Biochemist: Our target is an HTH araC/xylS-type domain-containing protein from Enterococcus ratti: MEEVLLIPAIFFLFNWDILRVEDICSVFHVSKSVLEKRFSEKFGIGVIAYYKSLKIKKAQQLLKNSNLQIREISQQMGFCNASQFAQVFKKHTGISPKEFRWLK

The starting design is an 89-residue minibinder: SNEDLENEKSVLLIDANDALEPIRGVMRVVKRQGLGSPKARRNLRSLEDLERRIKKLIKIVEKEGATKEAKKEFKSIMAGLSKTILAVQ

Co-folded model of the target and the binder:
């Protein structure tokens, strides 16, 4: 139960790689269903959805505070290409990464 | 290039600042579990040291940029956090 509260710190240590729920399950020695239940009870959303939201928040910081190309940000956030990144980013924020940077 | 150096500084500053909440989150877990045992108190002290080192690192990077030494220190702090999380669980 309480150990699920460590998961956000573990997400940070993944360095924005592709998250597999199985990896976290191995650390806590619990099944996928138990992990998802405990996580959603504490955080209100699924494990993967939460991690994706953190990726988008980090991407916003990079867009605002660096001159990294959209392609470079996409790669750092573990997306397979810039198009996928833009699609996910727009779904979460309402605008494209390019539009977000322009407005800032 | 100068732009590359500025990006490296910005990325390390973002990463270092982003480390503060994960460290504090683990501190809250340790406090919730109770500080009655020597192990729990050692884990809390380790986390306090990591937070102190991150705050110092941020100031160094703001002044000097993302030097080799700064990058190495950040990796060392992250390794320490990983070790402490394993000890806490």

How does it sit?

Structural biologist: Its first and third helices cover a hydrophobic patch formed by target Leu5, Leu6, Ala9, Ile10, Phe12 and Leu13. Binder Asp15 forms a salt bridge with target Lys58, while binder Asn7, Ser10 and Gln89 hydrogen-bond to the target's backbone. No binder here has been made or tested; all structures and outcomes are computed. Each round mutates the best binder so far, the template.

Biochemist: Would swapping the template for a variant with Val26 to Thr and Leu81 to Arg improve our hit?

Structural biologist: No, it is a large predicted setback. In the template, Val26 on helix 1 rests against target Leu6, and Leu81 on helix 3 grazes target Leu13. The variant cannot be placed reliably. Polar groups probably suit this greasy patch poorly, but neither mutation can be blamed alone.

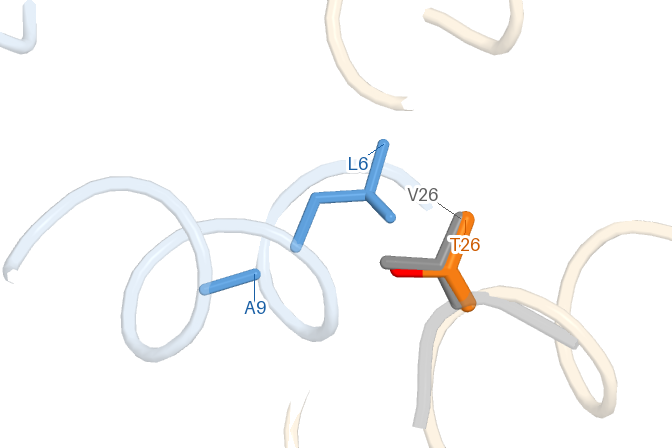
Val26 to Thr, with the old side chain gray, the new one orange, and target Leu6 and Ala9 blue. In every panel, a dashed line is a polar contact in that particular model; the discussion ignores those that don't recur across predictions.

Biochemist: Suppose we change Glu3 to Lys. Would the binder be poorer?

Structural biologist: No, it is predicted to be about as good. Glu3, early in helix 1, lies against target Asn67, which lysine only brushes. Charge seems unimportant here.

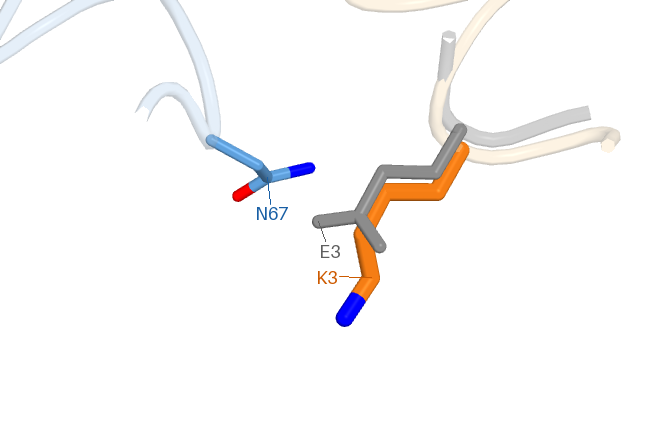
Glu3 to Lys beside target Asn67.

Biochemist: Ile60 to Thr: good idea or bad for binding?

Structural biologist: Neither; modelled binding holds steady. Neither residue makes lasting contact with the target from this helix 2 site, although binder Leu81 now settles against target Leu13.

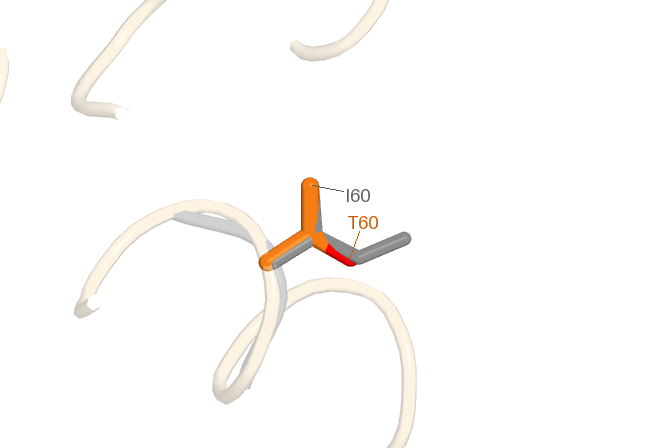
Ile60 to Thr, with no target residue near enough to draw.

Biochemist: Would Glu3 to Asn bind any differently from the template?

Structural biologist: Essentially no differently, by prediction. Asparagine replaces glutamate's packing against target Asn67 with a hydrogen bond, which may only repay the cost of displacing water.

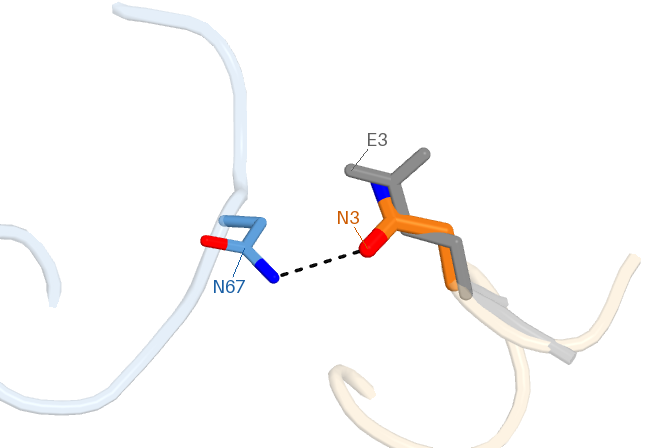
Glu3 to Asn beside target Asn67.

Biochemist: Would Glu3 to Leu with Leu81 to Phe improve our hit?

Structural biologist: No, it computes as a lateral change. Leucine keeps the contact with target Asn67, phenylalanine fits against target Ala9 and Leu13, and binder Asp18 gains a salt bridge to target Lys58. Added contacts need not bring a benefit, and the starting design remains the template.

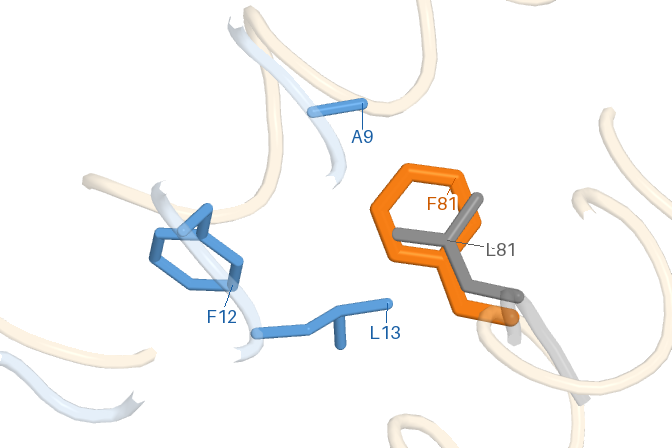
Leu81 to Phe with target Ala9, Phe12 and Leu13.

Biochemist: Suppose Met78 to Lys and Ser82 to Tyr are both present. A poorer binder?

Structural biologist: No, a better one in the predictions, and our new template. On helix 3, lysine keeps methionine's contacts with target Phe12 and Leu13. Serine only skims target Leu13, whereas tyrosine covers it and Ile10. Binder Phe74 and Leu81 also engage the patch, and binder Asp18 pairs with target Lys58. The ring plausibly fills spare space, but neither mutation is isolated.

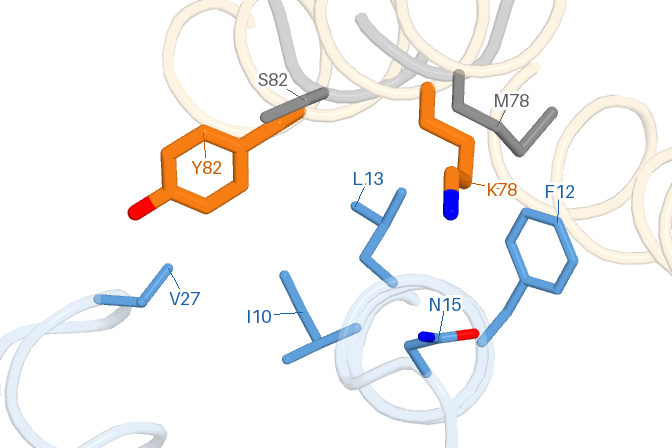
Met78 to Lys and Ser82 to Tyr with target Ile10, Phe12 and Leu13.

Biochemist: Ala19 to Met: good idea or bad?

Structural biologist: Good; predicted affinity rises, and it joins the template. Alanine on helix 1 sits against target Phe12, while methionine only lightly touches Phe12 and Leu13. Binder Asp18 loses its salt bridge, and binder Phe74 and Lys78 lose contact with target Phe12. These contacts do not explain the gain.

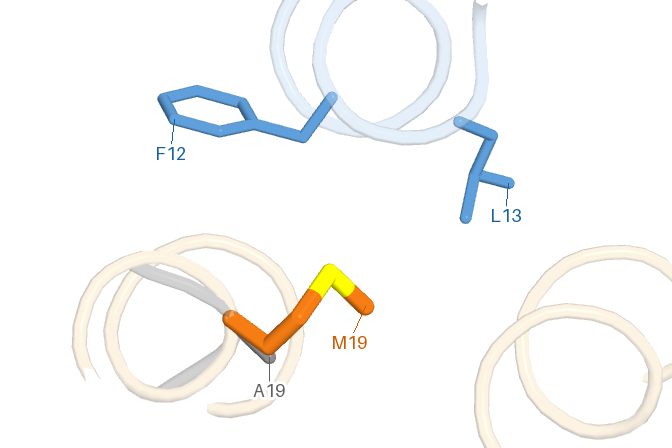
Ala19 to Met with target Phe12 and Leu13.

Biochemist: Would Ile14 to Tyr change how strongly it binds?

Structural biologist: Yes, it is expected to bind more weakly. Isoleucine on helix 1 nestles against target Gln61 and Leu62. Tyrosine keeps Gln61 but trades Leu62 for packing and a hydrogen bond with target Asn65. Binder Ser10 also loses target Ser66. The poorer fit apparently outweighs both the new bond and binder Asp18's restored salt bridge.

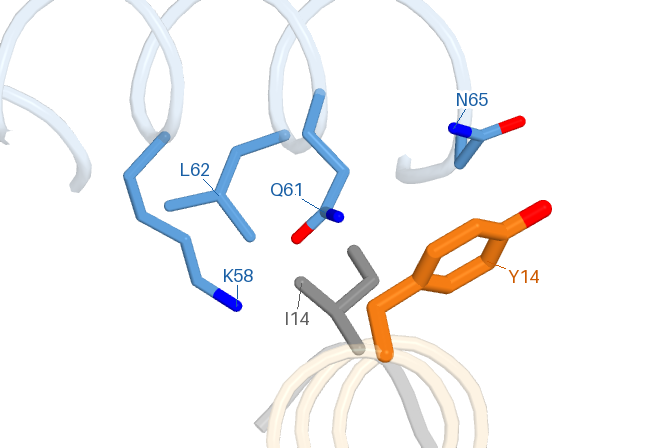
Ile14 to Tyr with target Gln61, Leu62 and Asn65.

Biochemist: Would Ile14 to Arg with Val29 to Ser improve on the template?

Structural biologist: No, the predicted setback is severe. No trustworthy complex emerges. Both mutations remove hydrophobic side chains from helix 1, one meeting target Gln61 and Leu62, the other target Leu5 and Leu6. Either loss could be responsible.

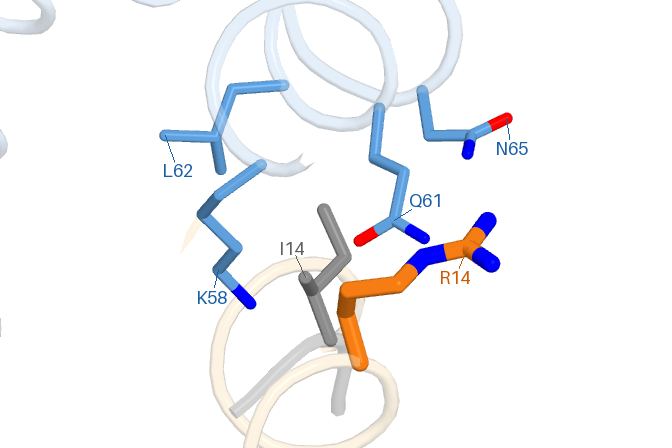
Ile14 to Arg with target Lys58, Gln61, Leu62 and Asn65.

Biochemist: Suppose we change Arg32 to Met. Does binding suffer?

Structural biologist: No, it is modelled as about the same. Arginine on helix 1 grazes target Glu2 and Leu5. Methionine sits more closely against Leu5, but this site seems peripheral.

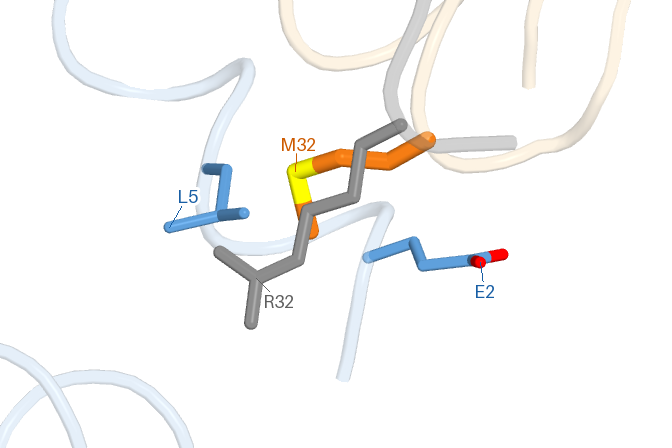
Arg32 to Met with target Glu2 and Leu5.

Biochemist: Lys78 to Ile: good idea or bad?

Structural biologist: Bad; predicted binding drops. Lysine lies against target Leu13, which isoleucine hardly reaches. Methionine also makes that contact, so a long, flexible chain may matter more than hydrophobicity alone.

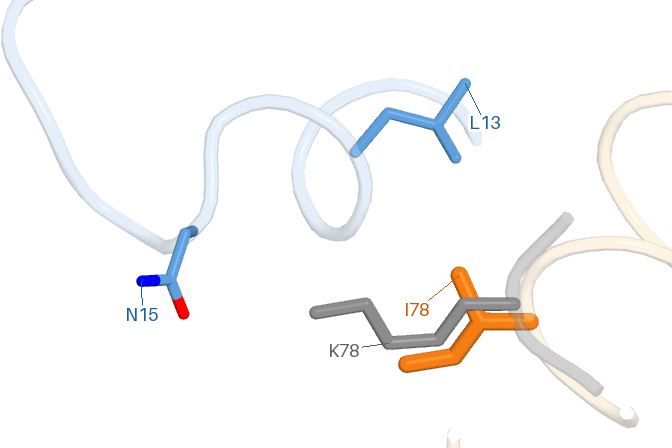
Lys78 to Ile with target Leu13 and Asn15.

Biochemist: Would Arg32 to Ala bind any differently?

Structural biologist: No real difference is predicted. Alanine gives up arginine's faint contacts with target Glu2 and Leu5, again suggesting that this side chain contributes little.

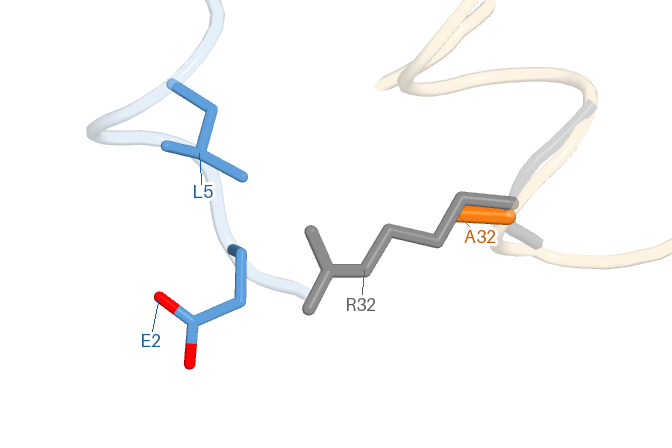
Arg32 to Ala with target Glu2 and Leu5.

Biochemist: Would adopting Asp18 to Gln improve our hit?

Structural biologist: No, the prediction is a sideways move. Aspartate on helix 1 leans on target Phe12. Glutamine does too and also reaches target Lys58, without evident benefit.

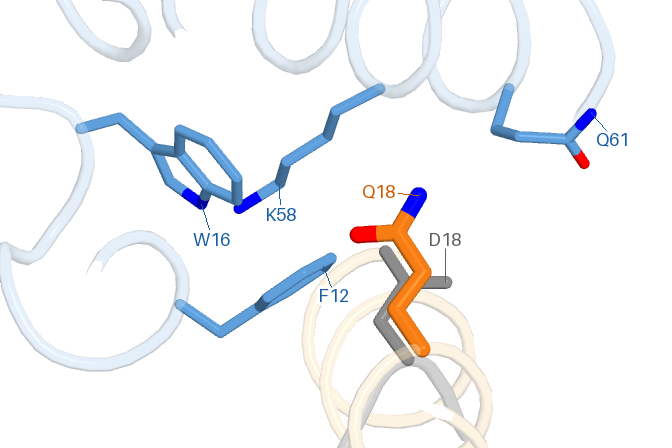
Asp18 to Gln with target Phe12, Trp16, Lys58 and Gln61.

Biochemist: Suppose it is Asp18 to Asn instead. A poorer binder?

Structural biologist: No, a better one is predicted, and it becomes the template. Asparagine keeps target Phe12 and adds a hydrogen bond to target Gln61, while binder Met19 settles onto that phenylalanine. Since glutamine also removes the charge, the gain probably comes from where the shorter side chain places its amide.

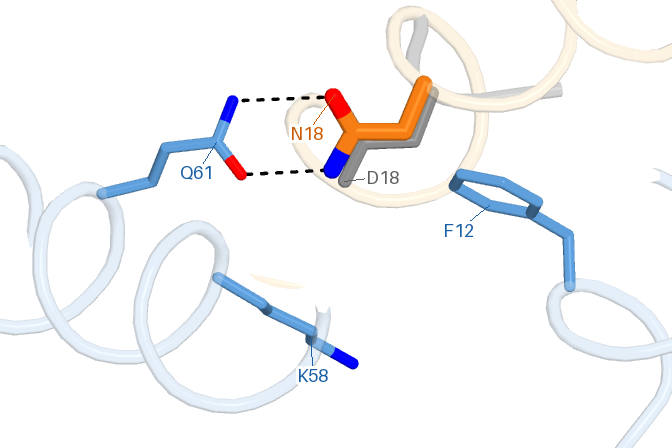
Asp18 to Asn with target Phe12, Lys58 and Gln61.

Biochemist: Asp15 to Lys: good idea or bad?

Structural biologist: Bad; computed binding falls sharply. Aspartate on helix 1 forms the salt bridge with target Lys58, and the variant finds no convincing placement. Turning attraction into repulsion is the likely cause.

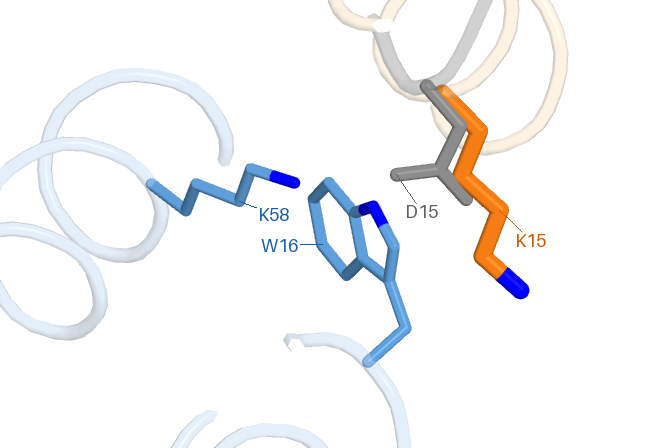
Asp15 to Lys with target Trp16 and Lys58.

Biochemist: Would Asn18 to Leu bind differently from the template?

Structural biologist: Yes, more weakly, by prediction. Leucine touches target Phe12, Lys57 and Lys58 but cannot hydrogen-bond to Gln61. Binder Ile14 loses target Lys58, and binder Leu81 loses target Leu13. A new hydrogen bond from binder Lys78 to target Asn15 apparently fails to compensate.

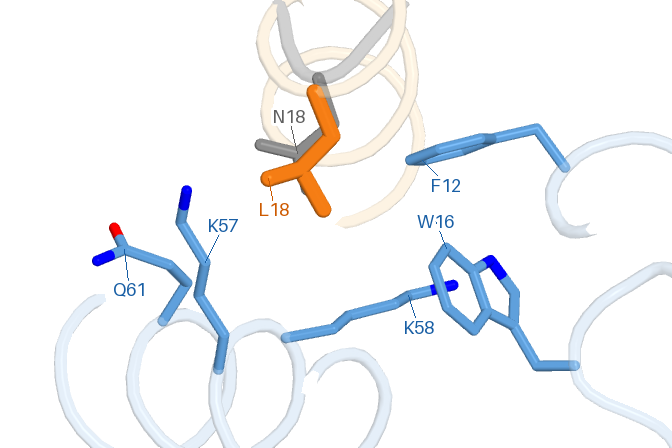
Asn18 to Leu with target Phe12, Lys57, Lys58 and Gln61.

Biochemist: Would switching to Asn18 to Val improve our hit?

Structural biologist: No, a major setback is predicted. Valine keeps target Phe12 but loses the Gln61 hydrogen bond, and binder Ile14 and Leu81 lose the same contacts as with leucine. It gains none of leucine's extra contacts, which may explain the steeper fall.

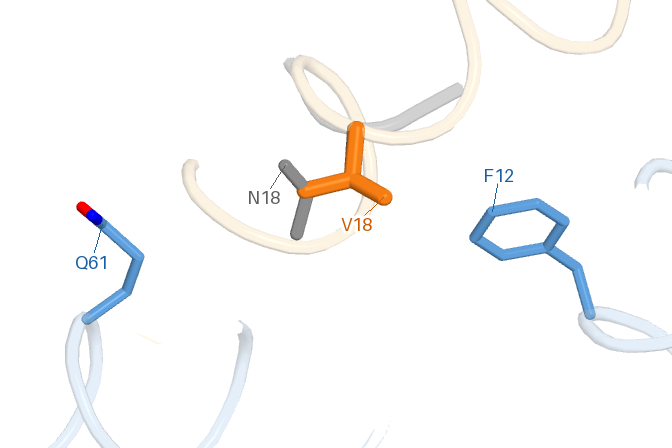
Asn18 to Val with target Phe12 and Gln61.

Biochemist: Which design comes out best?

Structural biologist: The one carrying Asp18 to Asn, Ala19 to Met, Met78 to Lys and Ser82 to Tyr. It has a confidently modelled interface and is predicted to bind far better than the start: SNEDLENEKSVLLIDANNMLEPIRGVMRVVKRQGLGSPKARRNLRSLEDLERRIKKLIKIVEKEGATKEAKKEFKSIKAGLYKTILAVQ

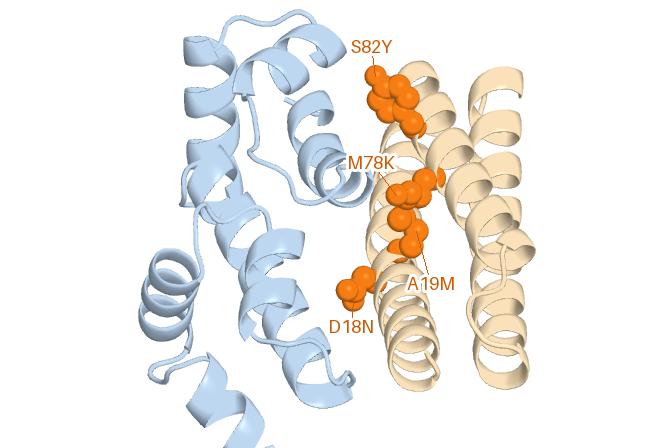
The final complex, with the target pale blue, the binder pale orange and the mutated side chains as orange spheres.

Biochemist: So what does this target want from a binder?

Structural biologist: The predictions favor hydrophobic cover over the target's patch from Leu5 to Leu13, supplied by binder Met19, Pro22, Val26, Val29, Leu81, Ile85 and Val88. They also favor the binder's Lys78 and Tyr82 as a pair, with a long chain at 78 to reach target Leu13.

Beside that patch, they favor binder Ile14 against target Leu62, an acidic residue at binder position 15 facing target Lys58, and asparagine's short amide at 18 bonding to target Gln61. Binder Asn7, Ser10 and Gln89 hold the target's backbone, though no round probes them. Binder positions 3, 32 and 60 tolerate the mutations tried.

On the binder, the predictions argue against a positive charge at 15, aliphatic residues at 18, tyrosine at 14 and isoleucine at 78. They also disfavor polar replacements at 26 with 81, or 14 with 29, although that evidence comes only from pairs.